# Varying a minibinder against the glycerol-3-phosphate responsive antiterminator

A histidine on a largely hydrophobic strand marked the binding site on the target, the glycerol-3-phosphate responsive antiterminator of Enterobacteriaceae. The starting minibinder, 65 residues long, paired with its backbone and also reached it with a tyrosine.

Target sequence: MPLLHLLRQNPVIAAVKDNASLQLAIDSECQFISVLYGNICTISNIVKKIKNAGKYAFIHVDLLEGASNKEVVIQFLKLVTEADGIISTKASMLKAARAEVFFCIHHLFIVDSISFHNIDK

Starting binder: QPIVLMVEVKEGVDPKVAAKILREYVKENPDIKEFFFHRSKGDKFIKRSKFFDTLDEAVDYILNN

Folding the sequences together gives this model.
């Protein structure tokens, strides 16, 4: 079943920023967890914990510590994790994620009209 | 495979400005085919989404909510 269809049916995502909130998300009814923390050394174990709980894992690559802004990071994540999707604010990262057959979420965060000057691809 | 746009608007942003930014962003990113909108109000741990099939529906939601 396409992941988009499942997300449309239950569009609630737990956005986790630390291990404590990750555990709360795992213990919740949410089926989709977006990982907004971690580093290249820890991301595999974080995702493994989510997948072992029978849930879908999305990685926000822009927030991954130790990862460069280079597309090769997507190839790395495909090799070392069973993540279902990639979240990024950058079109180039999502192009790479699409090539690796990840579910792709383009994040547009609108904060302040004056400071939102850098809408980039 | 389409890219899903996840729009998040910070509390306090003018809805008309947010709608303008969204329209311009989609114009510059033609691969975006699906839209959903997160609210960060209330429970910051769990985000709720609302899906829209078209940009106009997403814009209407921003302007009226």
């Amino acid at each position: 079943m396409p992941l988009l269809h499942l997300l449309r049916q239950n569009p609630v995502i737990a956005a986790v920023k630390d291990n404590a909130s990750l555990q709360l998300a795992i213990d919740s009814e949410c089926q989709f967890i977006s990982v907004l923390y971690g580093n290249i050394c820890t991301i595999s174990n974080i995702v493994k914990k989510i997948k072992n709980a029978g849930k879908y894992a999305f990685i926000h690559v822009d927030l991954l510590e130790g990862a460069s802004n280079k597309e090769v990071v997507i190839q790395f994540l495909k090799l070392v994790t069973e993540a279902d999707g990639i979240i990024s604010t950058k079109a180039s990262m999502l192009k790479a994620a699409r090539a690796e057959v990840f579910f792709c979420i383009h994040h547009l965060f609108i904060v302040d009209s004056i400071s939102f000057h850098n809408i980039d691809k | 495979q389409p890219i899903v746009l996840m729009v998040e608007v910070k509390e306090g942003v003018d809805p008309k400005v947010a709608a303008k930014i969204l329209r311009e962003y989609v114009k510059e990113n033609p691969d975006i085919k699906e839209f959903f909108f997160h609210r960060s109000k209330g429970d910051k741990f769990i985000k709720r989404s609302k899906f829209f099939d078209t940009l106009d529906e997403a814009v209407d939601y921003i302007l009226n909510n």

That histidine was target H106, and the tyrosine was binder Y25. The binder's first strand ran along target C104 to I110, while a later stretch followed target P11 to A15. Every structure and outcome here was a prediction, with no measurement behind it. Each trial made one substitution in the parent sequence, meaning the best binder up to that point.

## Trial 1: E34->R

Binder E34, on the second strand, lay against target L4 and formed a salt bridge with target R8. Reversing its charge left the ranking about the same, and the substitution was not kept. Arginine found no steady partner, and binder F36 lost contact with target I105. The salt bridge was apparently dispensable.

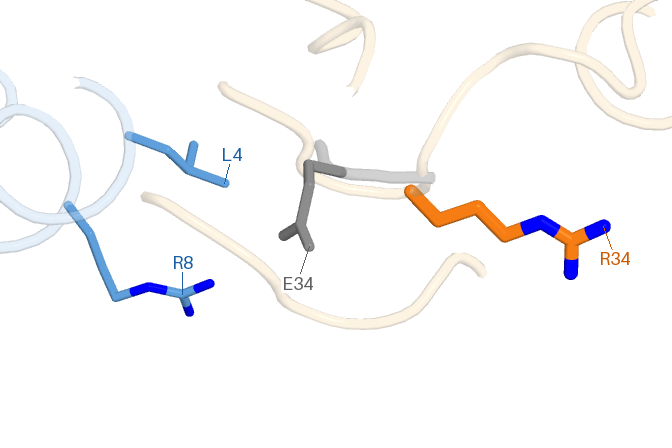
E34->R beside target L4 and R8, with the old side chain gray, the new one orange and target residues blue. Each close-up shows one of several predicted models, with close polar atoms joined by dashes; some don't hold up in repeat predictions, and the text doesn't count them.

## Trial 2: V4->E

On the first strand, binder V4 touched target F103 and made backbone hydrogen bonds with target C104 and H106. Glutamate came out behind in the prediction and was dropped. It preserved those contacts and also reached target L4, so the likely cost was placing a charge among hydrophobic side chains.

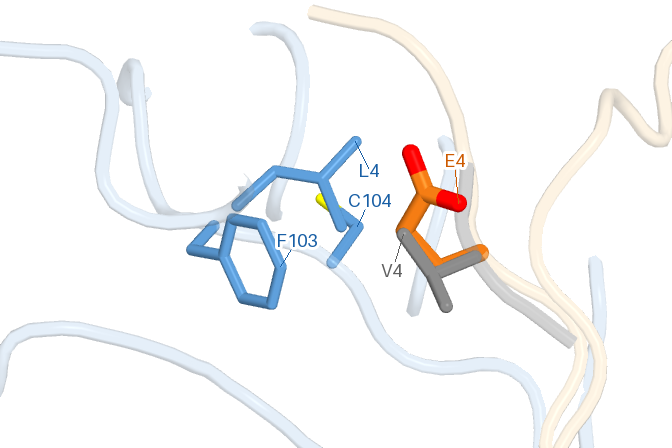
V4->E with target L4, F103 and C104.

## Trial 3: I46->M

Binder I46, on the third strand, only grazed target V12, I13 and A14. Methionine ranked level with the parent sequence, which stayed in place. The longer side chain settled against target A14 and C30, but binder E34 lost target L4 and binder F36 lost target I105, perhaps cancelling any benefit.

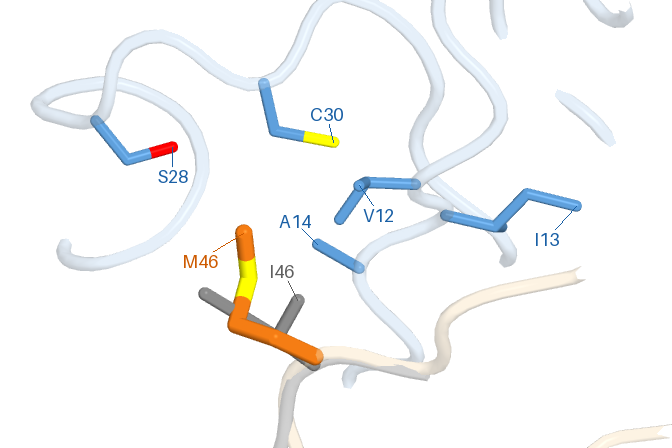
I46->M near target V12, I13, A14 and C30.

## Trial 4: S49->F

In a binder loop, S49 rested on target P11 and shared a backbone hydrogen bond with it. The phenylalanine variant was a better predicted binder and became the parent sequence. It retained the hydrogen bond and laid its ring on target I13, plausibly covering hydrophobic surface that serine could not.

Other contacts shifted too. Binder M6 reached target I13, and binder F36 moved from target I105 to L4 and L7. Binder F51 lost target L7, and binder D53 lost its salt bridge with target R8.

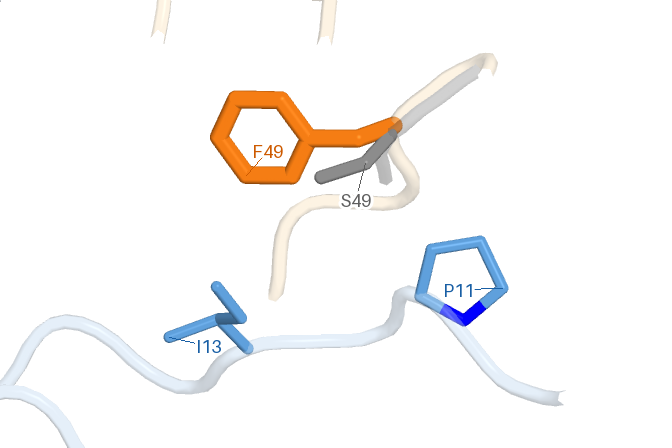
S49->F beside target P11 and I13.

## Trial 5: V9->R

Binder V9 sat against target I110 from the first strand. Arginine made no clear difference to the prediction, so valine stayed. The new residue merely brushed target F109 and I110, while binder F49 gained target P11 and binder D53 again paired with target R8. These gains may have offset the looser packing.

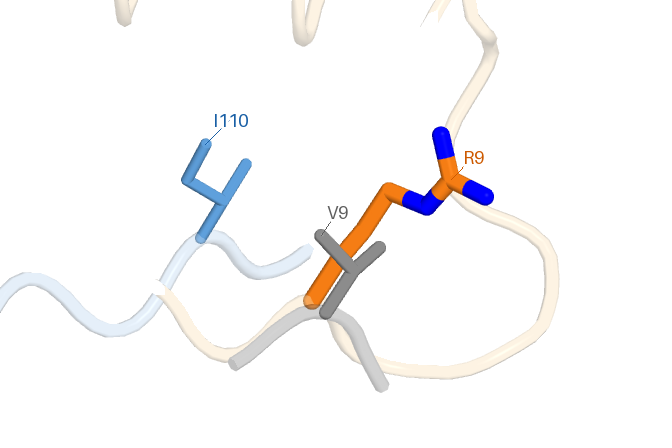
V9->R next to target I110.

## Trial 6: V4->I

Binder V4, in contact with target F103 and hydrogen-bonded to the target strand, was enlarged to isoleucine. The two versions ranked alike, and valine was retained. Isoleucine added a contact with target I105 and preserved the backbone pairing. Either branched hydrophobic residue seemed to suit this position, unlike glutamate.

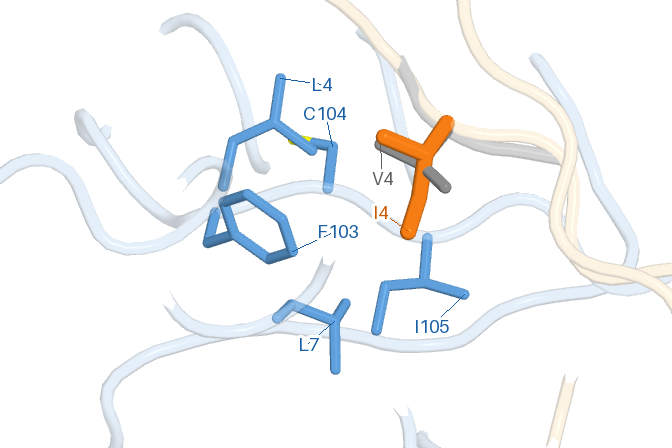
V4->I among target L4, L7, F103, C104 and I105.

## Trial 7: N29->I

The binder loop residue N29 made only glancing contact with target A91 and H106. With isoleucine there, predicted binding was essentially unchanged, and the substitution was set aside. Isoleucine did lean on target H106, a reminder that a closer contact need not improve a design.

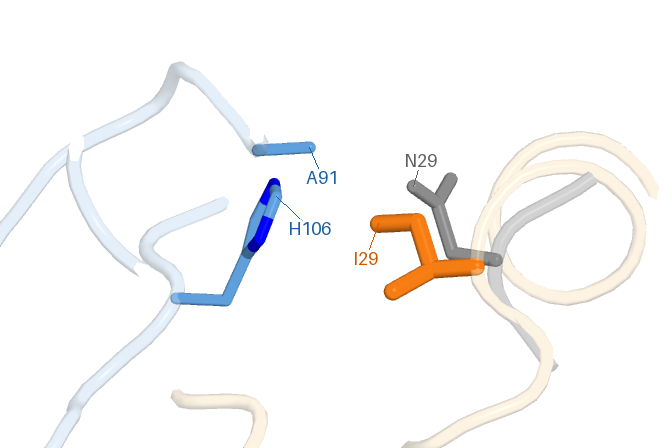
N29->I near target A91 and H106.

## Trial 8: K10->V

Binder K10, on the first strand, lay across target F109 and V111 and bonded to the backbone of target I110. Valine performed about equally in silico and was not adopted. It reproduced these contacts, although binder A18 lost target I110. The lysine's charge probably contributed little.

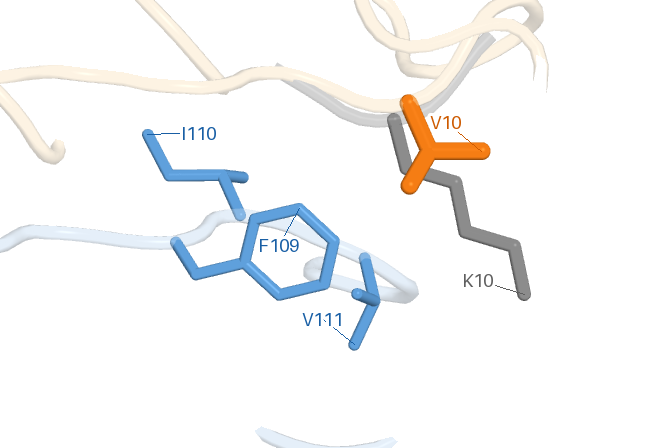
K10->V with target F109, I110 and V111.

## Trial 9: E34->R

Binder E34 still touched target L4 and paired with target R8 when arginine was tried in the parent sequence containing F49. This variant ranked better and was carried forward. R34 only skimmed target L4, but binder L5 gained target L108, and binder D53 recovered its salt bridge with target R8.

Because the same substitution had been neutral in trial 1, its value apparently depended on the surrounding sequence. The arginine's own contacts did not explain the gain.

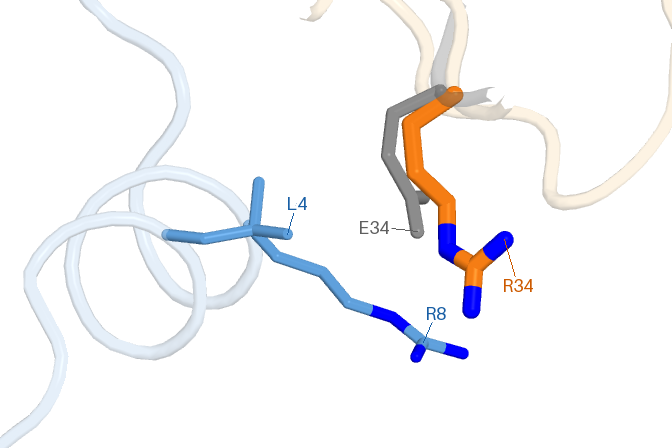
E34->R beside target L4 and R8.

## Trial 10: K10->R

Binder K10 now touched target V111 and kept its backbone bond to target I110. Arginine came out neither ahead nor behind, leaving the parent sequence unchanged. It made the same contacts, and binder S40 gained target F109. Together with the valine result, this suggested a position tolerant of quite different side chains.

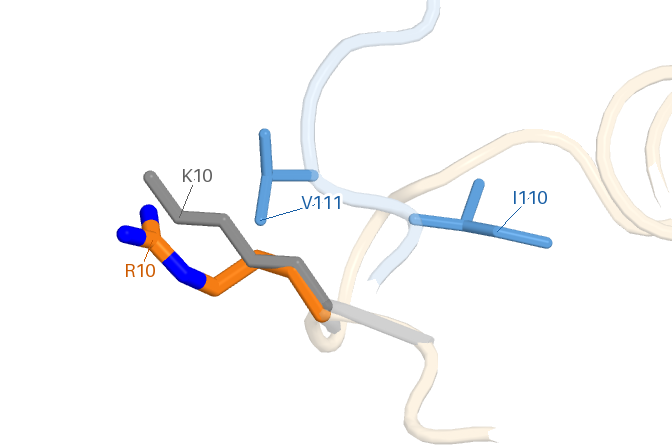
K10->R next to target I110 and V111.

## Trial 11: F51->L

On the fourth strand, binder F51 rested against target R8. Leucine was predicted to bind worse and was discarded. It still touched that arginine, but binder F36 lost target R8 and P11, and binder R34 came close to the like charge of target R8. The aromatic ring may have helped organize this patch.

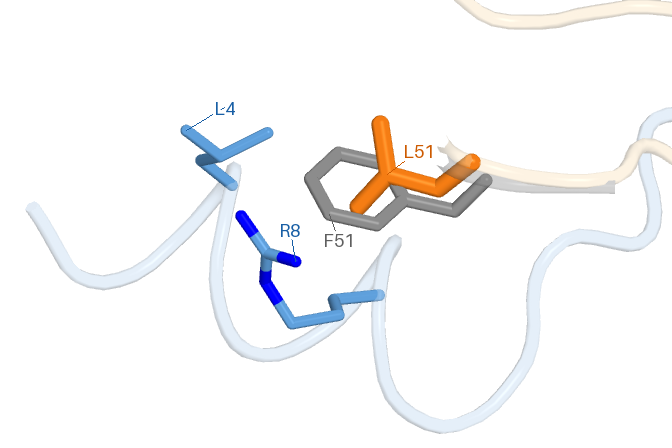
F51->L near target L4 and R8.

## Trial 12: F36->L

Binder F36 extended from the second strand across target L4, L7, R8 and P11. The leucine variant outperformed the parent sequence in silico and replaced it. Leucine held only target L7, while binder V7 gained target I110 and binder S40 gained target F109. A smaller hydrophobic residue may have let the binder seat more comfortably, even with binder R34 close to the positive target R8.

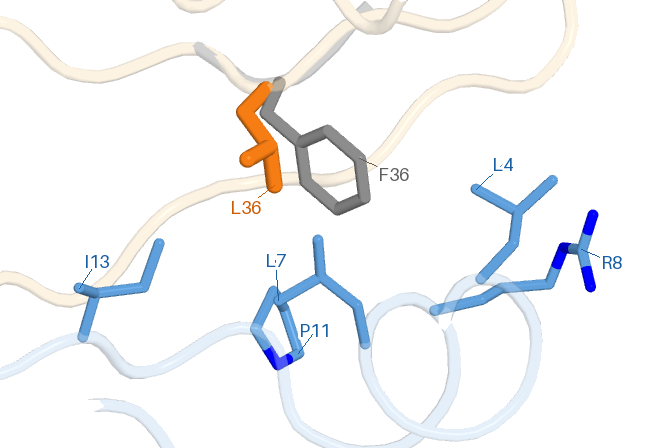
F36->L among target L4, L7, R8, P11 and I13.

## Trial 13: L36->G

Binder L36, touching target L7, was changed to glycine. The design ranked far worse, so leucine remained. Glycine had no lasting contact with the target, binder F51 shifted from target L4 to L7, and binder S40 lost target F109. Whereas trimming the ring had helped, removing the side chain probably left a cavity and may have loosened the strand.

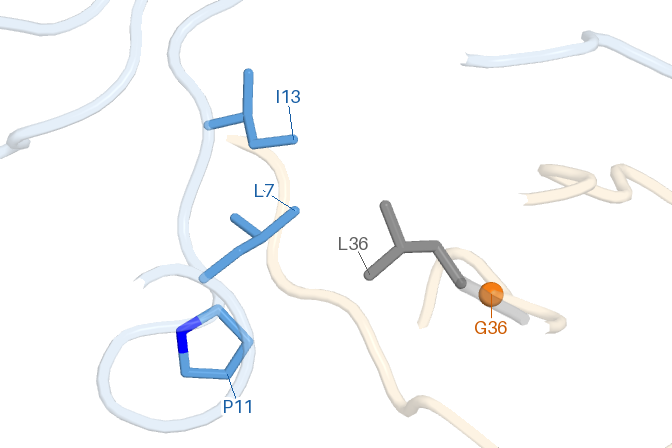
L36->G with target L7, P11 and I13.

## Trial 14: E8->R

From the first strand, binder E8 hydrogen-bonded to target H107, touched target F109 and paired with the backbone of target L108 and I110. Arginine gave a comparable prediction and was not kept. It lost the H107 bond but retained the rest, and binder K10 replaced S40 against target F109. Backbone pairing likely mattered more here than charge.

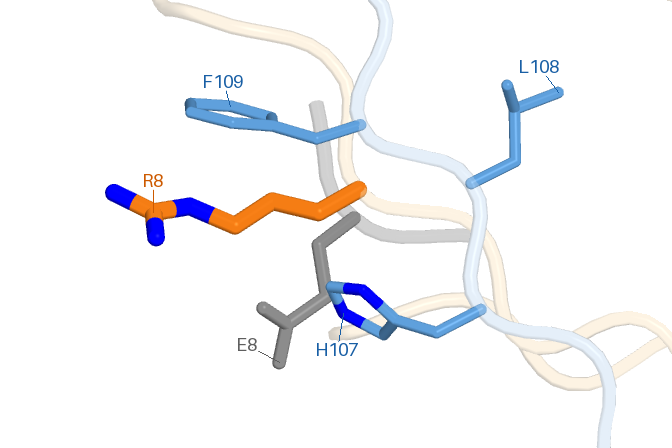
E8->R beside target H107, L108 and F109.

## Trial 15: V7->K

Binder V7, also on the first strand, contacted target I110. Lysine made a poorer predicted binder and was rejected. It still reached target I110, while binder I32 gained target H106 and binder S40 lost target F109. A charged, flexible residue may have suited this hydrophobic spot less well than strand-favoring valine.

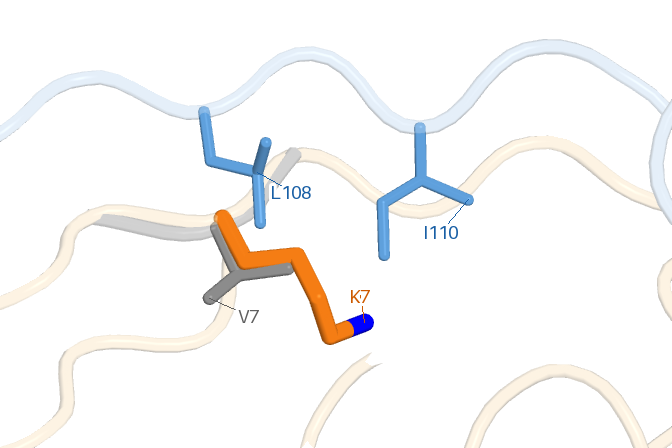
V7->K near target L108 and I110.

## Trial 16: V4->E

Binder V4, still against target F103 and paired with target C104 and H106, was changed to glutamate in the updated parent sequence. It came out far behind in the prediction and was not retained. The local contacts survived, but binder V7 lost target I110 and binder K47 lost target A15. Binder I3 and V17 gained target H106 and S113, respectively. As in trial 2, partly burying a charge was the probable penalty.

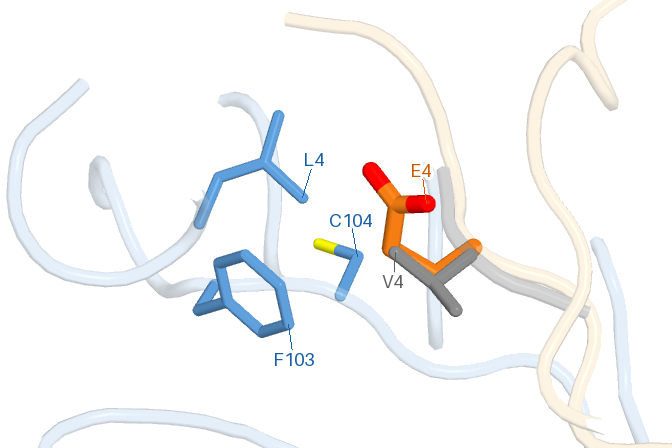
V4->E beside target L4, F103 and C104.

## Trial 17: K44->E

Binder K44 sat in a loop with no regular partner on the target. The glutamate variant was predicted to bind better and became the parent sequence. E44 itself scarcely reached target A15, but its binder neighbor D43 now lay against target K17 and formed a salt bridge with it. Binder V7 lost target I110. Making the loop more negative plausibly eased its approach to the target lysine.

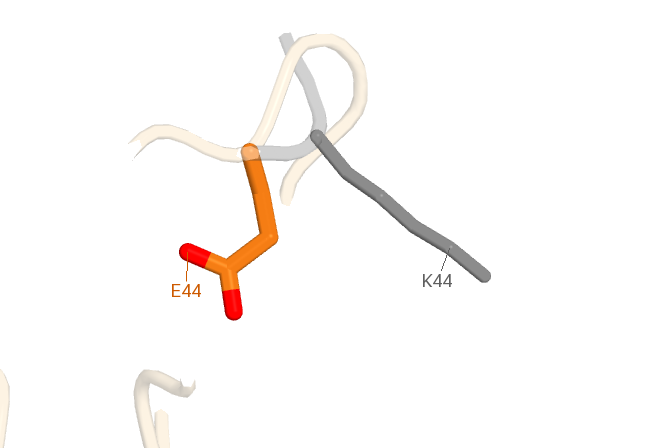
K44->E, with no target residue close enough to be drawn.

## Trial 18: K47->R

On the third strand, binder K47 bonded to the backbone of target I13 and touched target A15. The ranking hardly moved with arginine, and lysine stayed. Both contacts persisted, and binder V13 gained target I110. The two long, basic side chains appeared interchangeable here.

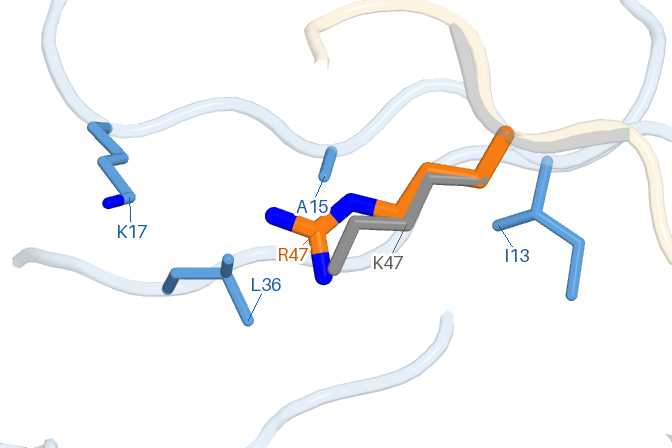
K47->R with the target's I13, A15, K17 and L36.

## Trial 19: I32->L

Binder I32, in a loop, lay just within reach of target H106. Leucine roughly matched the parent sequence in silico and was not adopted. It sat more firmly on the histidine, but binder L5 lost target L108, binder R34 lost target L4, and binder D31 lost its salt bridge with target R98. The changes may have balanced out.

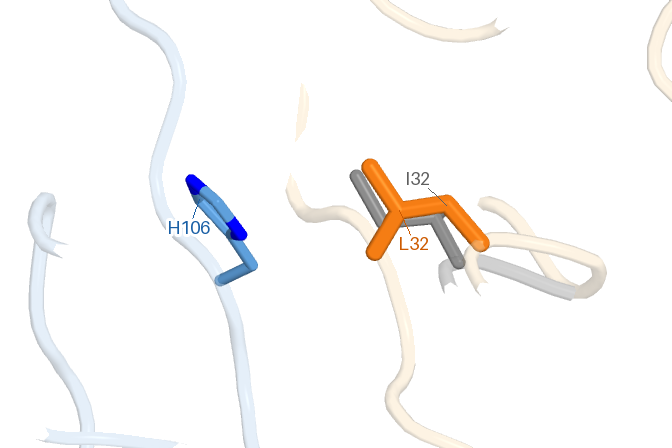
I32->L next to target H106.

## The design with S49->F + E34->R + F36->L + K44->E

The best design overall was the parent sequence established in trial 17. It ranked far better than the starting binder, and its interface was predicted with confidence.

Final binder: QPIVLMVEVKEGVDPKVAAKILREYVKENPDIKRFLFHRSKGDEFIKRFKFFDTLDEAVDYILNN

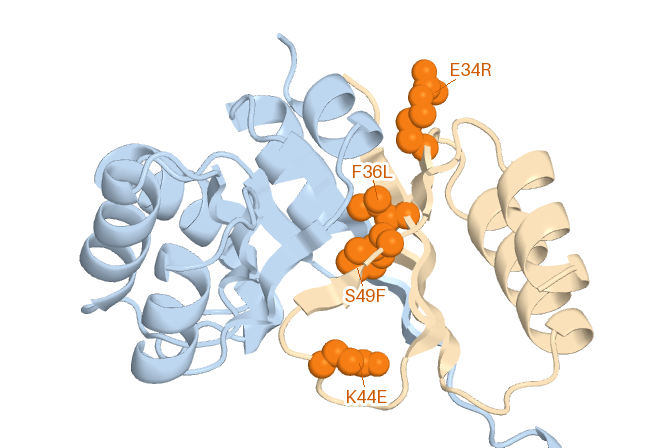
The whole final complex, with the target pale blue, the binder pale orange and the side chains that differ from the start as orange spheres.

## What this target wants from a binder

The predictions favored backbone pairing along two stretches of the target. Binder positions 4, 6, 8 and 10 followed target C104 to I110, and binder positions 45, 47 and 49 followed target A15 back to P11. Binder M6, Y25 and F45 also supplied side-chain contacts, though they were never varied.

On that framework, the predictions preferred well-fitted hydrophobic residues in the binder: valine or isoleucine at 4, valine over lysine at 7, leucine at 36, and phenylalanine at 49 and 51. They also favored an acidic loop at binder 43 and 44 near target K17. Arginine at binder 34 helped only once F49 was present, and binder positions 8, 9, 10 and 47 accepted arginine without clear gain.

The choices to avoid, by these predictions, were glutamate at binder 4, lysine at 7, glycine at 36 and leucine in place of the ring at 51. Extra contacts alone often left the ranking unchanged, so the better guide was whether a side chain's size and charge suited its surroundings.